Client: The target is a carrier domain-containing protein from Phyllobacteriaceae: MHLDKTHAVRAALSDLLIERGQSPHFGDTDSLFDSGRLDSLAAVKLLMMLESEFGLDLSDPDFEIARIDSLAAILDLVGEGAPA

My starting design is an antibody Fv: VH: QVQLVQSGAEVKKPGASVKVSCKASGYGLNLVPIHWVRQAPGQGLEWMGRIYLSVNLIKYAPRLQDRVTMTRDTSTSTVYMELSSLRSEDTAVYYCARDAYDPYDVMTGMAYWGQGTTVTVSS VL: DVVMTQSPLSLPVTLGQPASISCKSSQSLLWDEGDYGLNWFQQRPGQSPRRLIYKASNRDSGVPDRFSGSGSGTDFTLKISRVEAEDVGVYYCMQLRQWPFTFGQGTRLEIK

Backbone model:
Amino acid sequence: MHLDKTHAVRAALSDLLIERGQSPHFGDTDSLFDSGRLDSLAAVKLLMMLESEFGLDLSDPDFEIARIDSLAAILDLVGEGAPA
Amino acid sequence: QVQLVQSGAEVKKPGASVKVSCKASGYGLNLVPIHWVRQAPGQGLEWMGRIYLSVNLIKYAPRLQDRVTMTRDTSTSTVYMELSSLRSEDTAVYYCARDAYDPYDVMTGMAYWGQGTTVTVSS
Amino acid sequence: DVVMTQSPLSLPVTLGQPASISCKSSQSLLWDEGDYGLNWFQQRPGQSPRRLIYKASNRDSGVPDRFSGSGSGTDFTLKISRVEAEDVGVYYCMQLRQWPFTFGQGTRLEIK
Repeated sequence: MHLDKTHAVRAALSDLLIERGQSPHFGDTDSLFDSGRLDSLAAVKLLMMLESEFGLDLSDPDFEIARIDSLAAILDLVGEGAPA
Repeated sequence: QVQLVQSGAEVKKPGASVKVSCKASGYGLNLVPIHWVRQAPGQGLEWMGRIYLSVNLIKYAPRLQDRVTMTRDTSTSTVYMELSSLRSEDTAVYYCARDAYDPYDVMTGMAYWGQGTTVTVSS
Repeated sequence: DVVMTQSPLSLPVTLGQPASISCKSSQSLLWDEGDYGLNWFQQRPGQSPRRLIYKASNRDSGVPDRFSGSGSGTDFTLKISRVEAEDVGVYYCMQLRQWPFTFGQGTRLEIK
């Protein structure tokens, strides 16, 4: 059995939330960055994880932070609907 | 059936390293973290860090981060904790512990524990 | 680091009588309304720890209903309504609100 992308991303988000003194729980479409629950340092850490685990291309000039603002958005970015 | 089986007791000299293994099984194994916790003789519990088997998500306790390394072997469902530059105060029983799997809840916190591995550091 | 302070550290109890163990944290353990990052563990003599309670008040499967957890914010309590001989051991609280996770010092429960 292999790790589901959803569970991996949820685990990473929960880690970052705890680091910021936030609840590790959230709904799939909850705003995580716009809401202020996560900050720019957390965004950098998340993007590095997405690159290393799922091959996200961080050099993409069209990248926007809104694409990682929720679990649902991140999953769309990294493979549920994003180019591999 | 959830089960965590650890490697056997170790005797080490100060300055050496020790690597303890924890072979894990059971439902949801790839979806939950495995923690390392130690207990010095007659003392309480100290959380050392946590690793996932299937993804590179590792968190170390800051007090130990310069000396501890956690690794995994997904083909054998085994995680490892290596502690370097051993001191007599590192004498302890080392436990691995895993969370219970819950599709909607994270950080369920060490529902299942290994049998413990005694590490003795003496000159 | 969040400091977890347990009291008492030693708790002699007569069989069949209630026992109560306090755990206080240096910071709020609130996750969400009514949910707290606070677990309780039992370590019987010579054994590995065993989780009893998670999220302050949720009893694990197979844990007798004489064990209950309560509290909020920074103040938490583990209660045993009627102590049995098998309850001898050391009880630890642990917070999961902030890295690194930290344990209380432990409360040794003994039959007097």

How does it sit?

Consultant: Every structure and outcome here is a prediction, not an experimental result. Numbering runs sequentially along each chain.

VH covers the target helix running from His7 to Glu19. VH Tyr52, Val55 and Leu57 lie over its alanines, while VH Arg50 and Lys59 form salt bridges with target Asp15 and Glu19, respectively. VL meets the end of that helix and the following loop, Gly21 to His25.

Client: Does a candidate with VH p.Arg50Asn and VL p.Arg97Gln retain, exceed or fall short of the starting design's binding?

Consultant: It is predicted to fall far short. VH Arg50 pairs with target Asp15, and VL Arg97 rests on target Gly21 and Gln22. With both neutralized, no reliable pose emerges. Losing positive charge beside an acidic surface may hurt, but neither substitution is isolated.

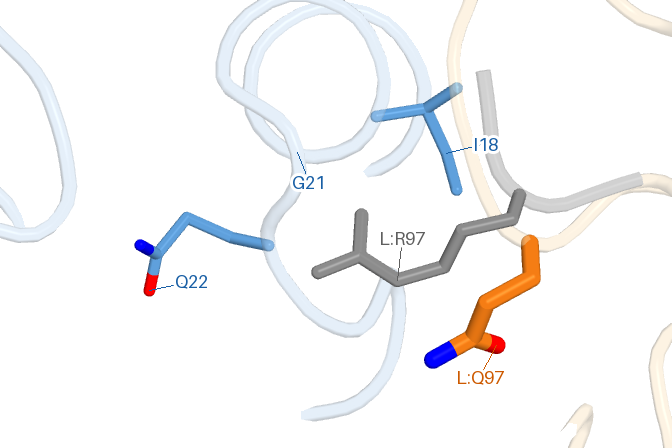
VL p.Arg97Gln near target Ile18, Gly21 and Gln22, with the old side chain gray, the new orange and target residues blue. These views use one predicted model apiece and draw its polar contacts as dashes; some don't hold up in repeat predictions, and the text doesn't count them.

Client: How does VH p.Asn30Val compare with the current lead?

Consultant: It probably underperforms. In CDR-H1, asparagine only grazes target His2, and valine finds no lasting contact. VH Met107 gains packing on target Ile18, so the contacts don't readily explain the decline.

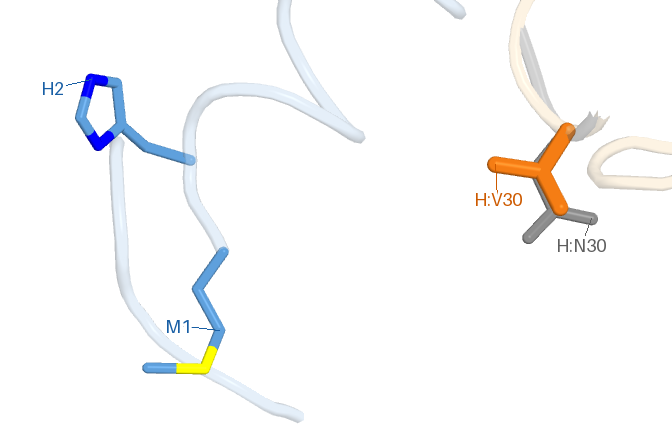
VH p.Asn30Val near target Met1 and His2.

Client: Hypothetically, would VH p.Val55Asn make binding worse or better?

Consultant: Far worse, by prediction. This CDR-H2 valine nestles against target Leu3, Ala8 and Glu53; with asparagine, the binder's placement is uncertain. A polar amide probably suits this largely nonpolar patch poorly.

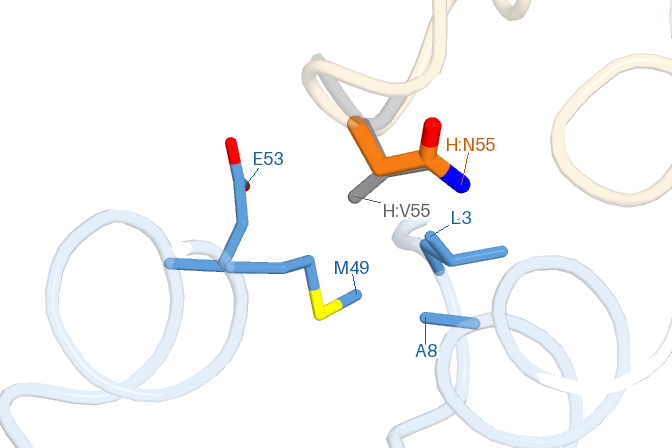
VH p.Val55Asn overlaid on the earlier pose, near target Leu3, Ala8, Met49 and Glu53.

Client: Does VH p.Leu57Ile lose affinity?

Consultant: Yes, predicted affinity is lost. The CDR-H2 leucine covers target Ala11 and Ala12, whereas the candidate has no dependable pose. Isoleucine branches nearer the backbone and may fit the helix less comfortably.

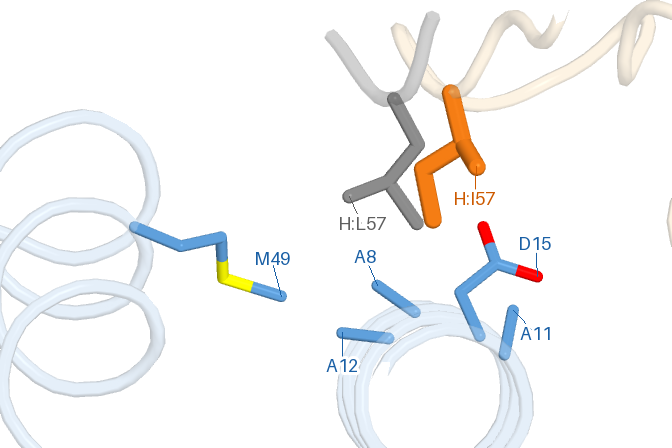
VH p.Leu57Ile near target Ala11, Ala12 and Met49.

Client: Is binding enhanced by VL p.Gly34Asp, p.Leu96Glu and p.Trp99Phe together?

Consultant: No, modelled binding is greatly diminished. Originally, VL Gly34 has no stable contact, Leu96 brushes target Ile18, and Trp99 covers target Asp15, Ile18 and Glu19. The candidate cannot be placed reliably. Its added carboxylates may repel the target's acids, though the three effects are entangled.

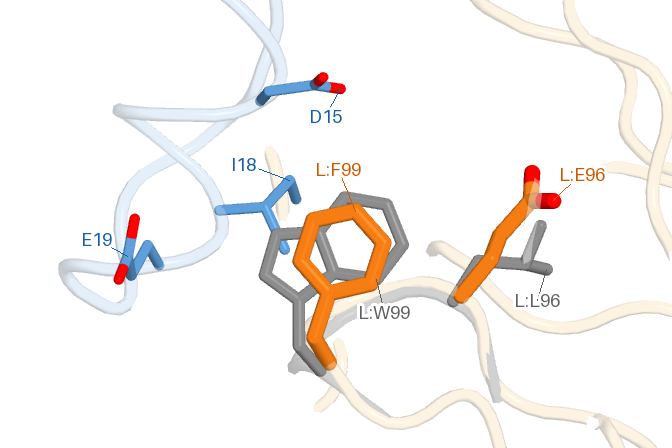
VL p.Trp99Phe and p.Leu96Glu overlaid on the earlier pose, near target Asp15, Ile18 and Glu19.

Client: Would VH p.Pro33Tyr with p.Tyr104Asp be expected to raise or lower binding?

Consultant: Raise it, most likely, so this candidate replaces the starting design as the current lead. Neither old residue touches the target steadily. Tyr33 in CDR-H1 now lies against target Ala11, hydrogen-bonding to its backbone and to Asp15. Asp104 in CDR-H3 merely skims target Arg10. Tyrosine's reach and hydroxyl offer a plausible explanation, but neither substitution appears alone.

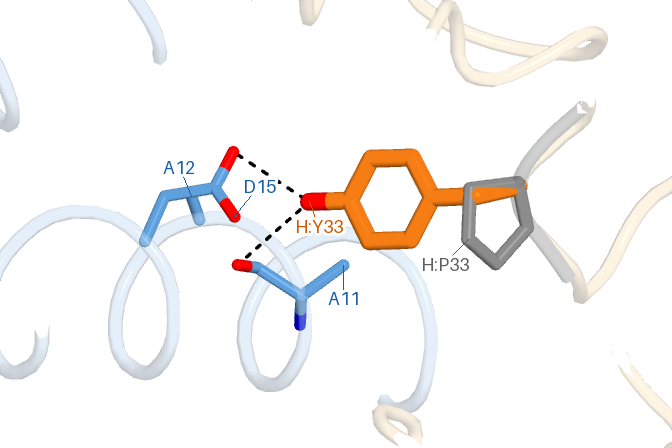
VH p.Pro33Tyr near target Ala11, Ala12 and Asp15.

Client: Does VL p.Trp99Phe alone retain, exceed or fall short of the current lead's binding?

Consultant: It is predicted to exceed it, and is carried forward. This CDR-L3 position gives up tryptophan's hydrogen bond to the target Asp15 backbone but still covers Asp15, Ile18 and Glu19. The smaller ring may fit better. That also casts suspicion on the acidic substitutions that accompany it earlier.

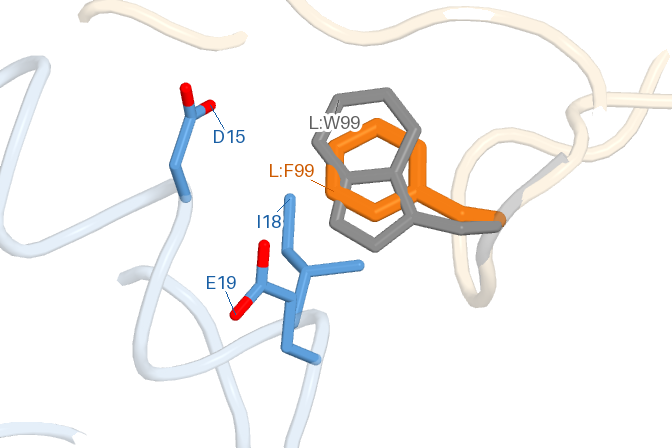
VL p.Trp99Phe near target Asp15, Ile18 and Glu19.

Client: How do VH p.Arg50Lys, VH p.Tyr52Arg and VL p.Phe99Tyr affect the binder?

Consultant: It probably underperforms the current lead by a wide margin. VH Lys50 keeps the bridge to target Asp15, and VL Tyr99 adds a hydrogen bond there. However, VH Arg52 keeps only target Ala11, losing tyrosine's contact with Ala8 and hydrogen bond to His7. VH Tyr33's hydrogen bond to target Ala11 disappears too. Poorer fit along the helix may be responsible.

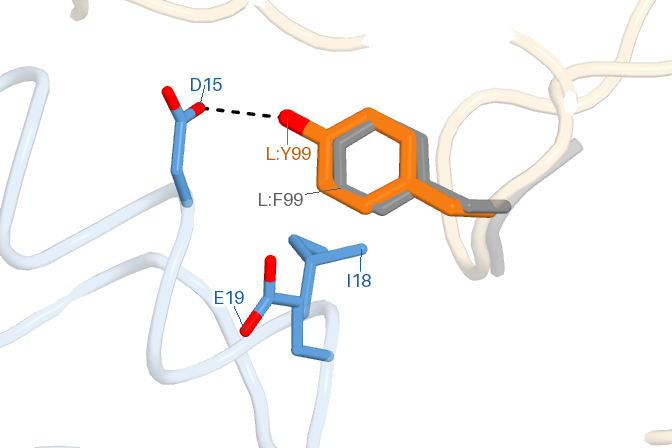
VL p.Phe99Tyr near target Asp15, Ile18 and Glu19.

Client: Would VH p.Val106Thr make binding worse or better?

Consultant: Neither, by prediction, so the current lead stays. In CDR-H3, threonine preserves valine's packing against target Arg10 and Ala11, loses His7 and hydrogen-bonds to Ser14. These similarly shaped side chains seem to make an even trade.

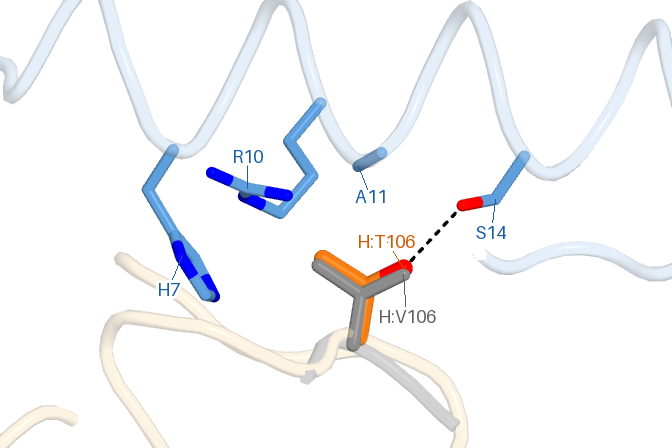
VH p.Val106Thr near target His7, Arg10, Ala11 and Ser14.

Client: Does combining VH p.Val55Phe, VH p.Lys59Arg and VL p.Phe99Tyr lose affinity?

Consultant: No, computed affinity is preserved, though none is adopted. VH Phe55 extends valine's packing to target Met49 and Phe54. VH Arg59 bridges to target Asp15 as well as Glu19, and VL Tyr99 hydrogen-bonds to Asp15. Meanwhile, VH Tyr33 and Arg50 lose their bonds to that aspartate, suggesting that new partners simply displace old ones.

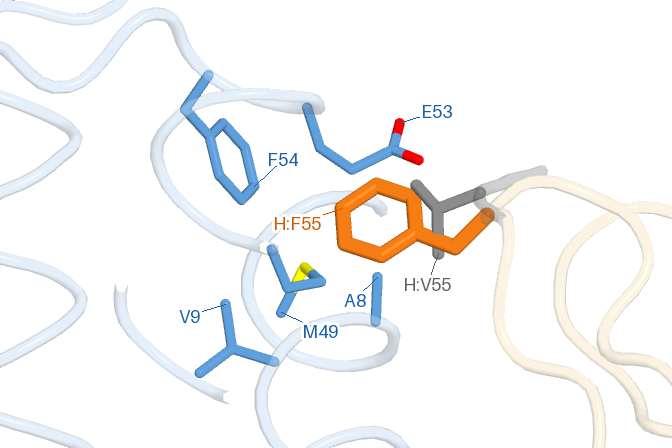
VH p.Val55Phe near target Ala8, Met49, Glu53 and Phe54.

Client: Is binding enhanced by VH p.Tyr101Leu, p.Pro103Ser and p.Val106Thr?

Consultant: Yes, predicted binding is enhanced, and this becomes the current lead. These CDR-H3 positions actually touch less. Leu101 only brushes target His7, where tyrosine packs; Ser103 loses proline's faint contacts; and Thr106 leaves the helix for target His25. Elsewhere, VH Asn30 bonds to the target His2 backbone, VH Leu53 reaches target Met1, and VH Met107 meets target Ala11. The binder may settle differently overall, but no single substitution earns the credit.

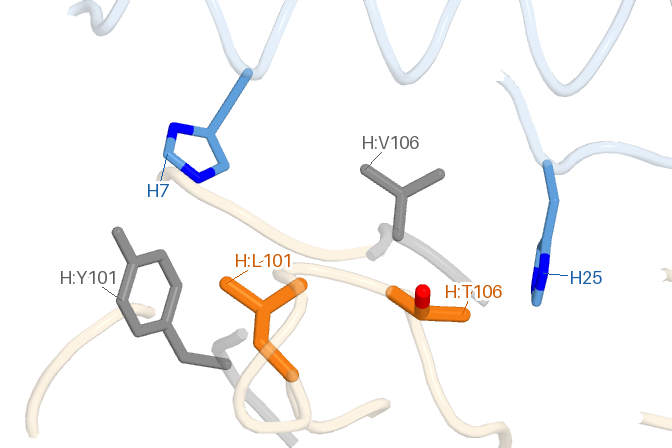
VH p.Val106Thr and p.Tyr101Leu near target His7 and His25, with the old binder overlaid on the new pose.

Client: Would VH p.Thr106Tyr with VL p.Trp31Tyr raise or lower binding?

Consultant: Neither; expected binding is about unchanged, and the current lead stays. VH Tyr106 keeps target His25, adding Arg10 and a hydrogen bond to the Phe26 backbone. In CDR-L1, Tyr31 reproduces tryptophan's contacts with target Ser23, Pro24 and His25. Losses elsewhere, including VH Tyr33's bond to target Ala11, may offset the gains.

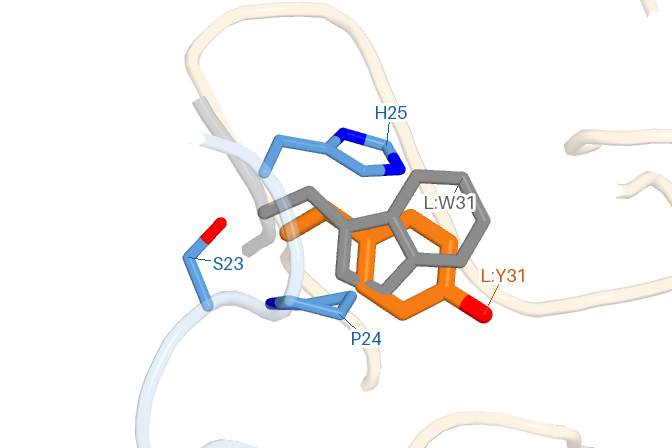
VL p.Trp31Tyr near target Ser23, Pro24 and His25.

Client: Does VH p.Val55Ser with p.Asp105His retain, exceed or fall short of the current lead's binding?

Consultant: It is predicted to fall far short, with no trustworthy pose. VH Val55 sits against target Ala8 and Glu53, while VH Asp105 hardly reaches target His7 and Arg10. Serine's polarity recalls the asparagine result at position 55, although histidine may contribute.

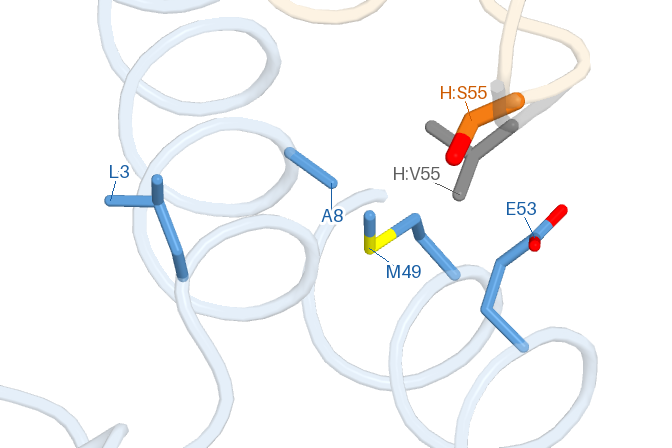
VH p.Val55Ser near target Leu3, Ala8, Met49 and Glu53.

Client: How does VH p.Val55His compare?

Consultant: It probably underperforms the current lead. Histidine keeps valine's partners, reaches target Phe54 and hydrogen-bonds to Glu53. Yet VH Asn30 loses target Met1 and His2, and VH Leu31 loses target Asp4. Accommodating a polar ring here may disturb the fit nearby.

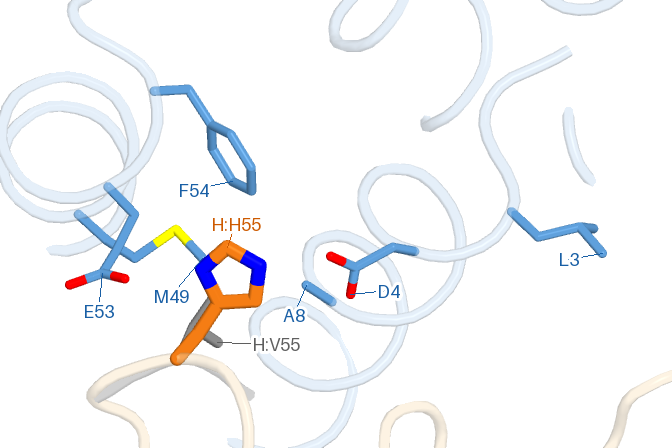
VH p.Val55His near target Asp4, Ala8, Glu53 and Phe54.

Client: Would VH p.Arg50Asp make binding worse or better?

Consultant: Worse, by prediction. The CDR-H2 salt bridge gives way to a negative charge beside target Asp15, and repulsion is the likely cost.

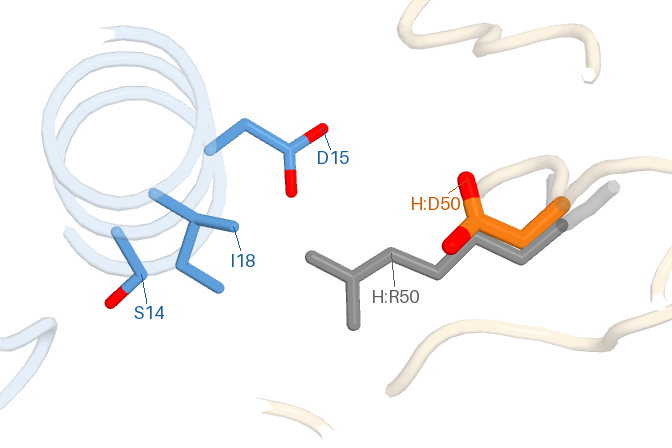
VH p.Arg50Asp near target Ser14, Asp15 and Ile18.

Client: Which design is best overall?

Consultant: The one carrying VH p.Pro33Tyr, p.Tyr101Leu, p.Pro103Ser, p.Tyr104Asp and p.Val106Thr, plus VL p.Trp99Phe. Its interface is confidently modelled, and its predicted binding is far better than the starting design's: VH: QVQLVQSGAEVKKPGASVKVSCKASGYGLNLVYIHWVRQAPGQGLEWMGRIYLSVNLIKYAPRLQDRVTMTRDTSTSTVYMELSSLRSEDTAVYYCARDALDSDDTMTGMAYWGQGTTVTVSS VL: DVVMTQSPLSLPVTLGQPASISCKSSQSLLWDEGDYGLNWFQQRPGQSPRRLIYKASNRDSGVPDRFSGSGSGTDFTLKISRVEAEDVGVYYCMQLRQFPFTFGQGTRLEIK

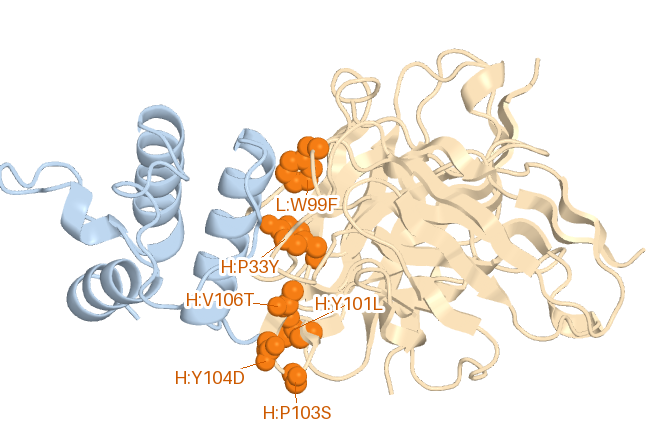
The final complex, with the target pale blue, the binder pale orange and substituted side chains as orange spheres.

Client: What does this target want from a binder?

Consultant: The predictions favor nonpolar and aromatic cover over target Ala8, Ala11 and Ala12, supplied by VH Tyr33, Tyr52, Val55 and Leu57. They favor positive charges at VH 50 and 59, facing target Asp15 and Glu19, and phenylalanine at VL 99 against target Ile18. VL Trp31, Asp32 and Arg97 hold the adjoining target loop, while VH 106 tolerates several side chains.

They disfavor polar residues at VH 55, isoleucine at VH 57 and acids near target Asp15. An extra hydrogen bond is no guarantee of improvement, since it can come with losses elsewhere.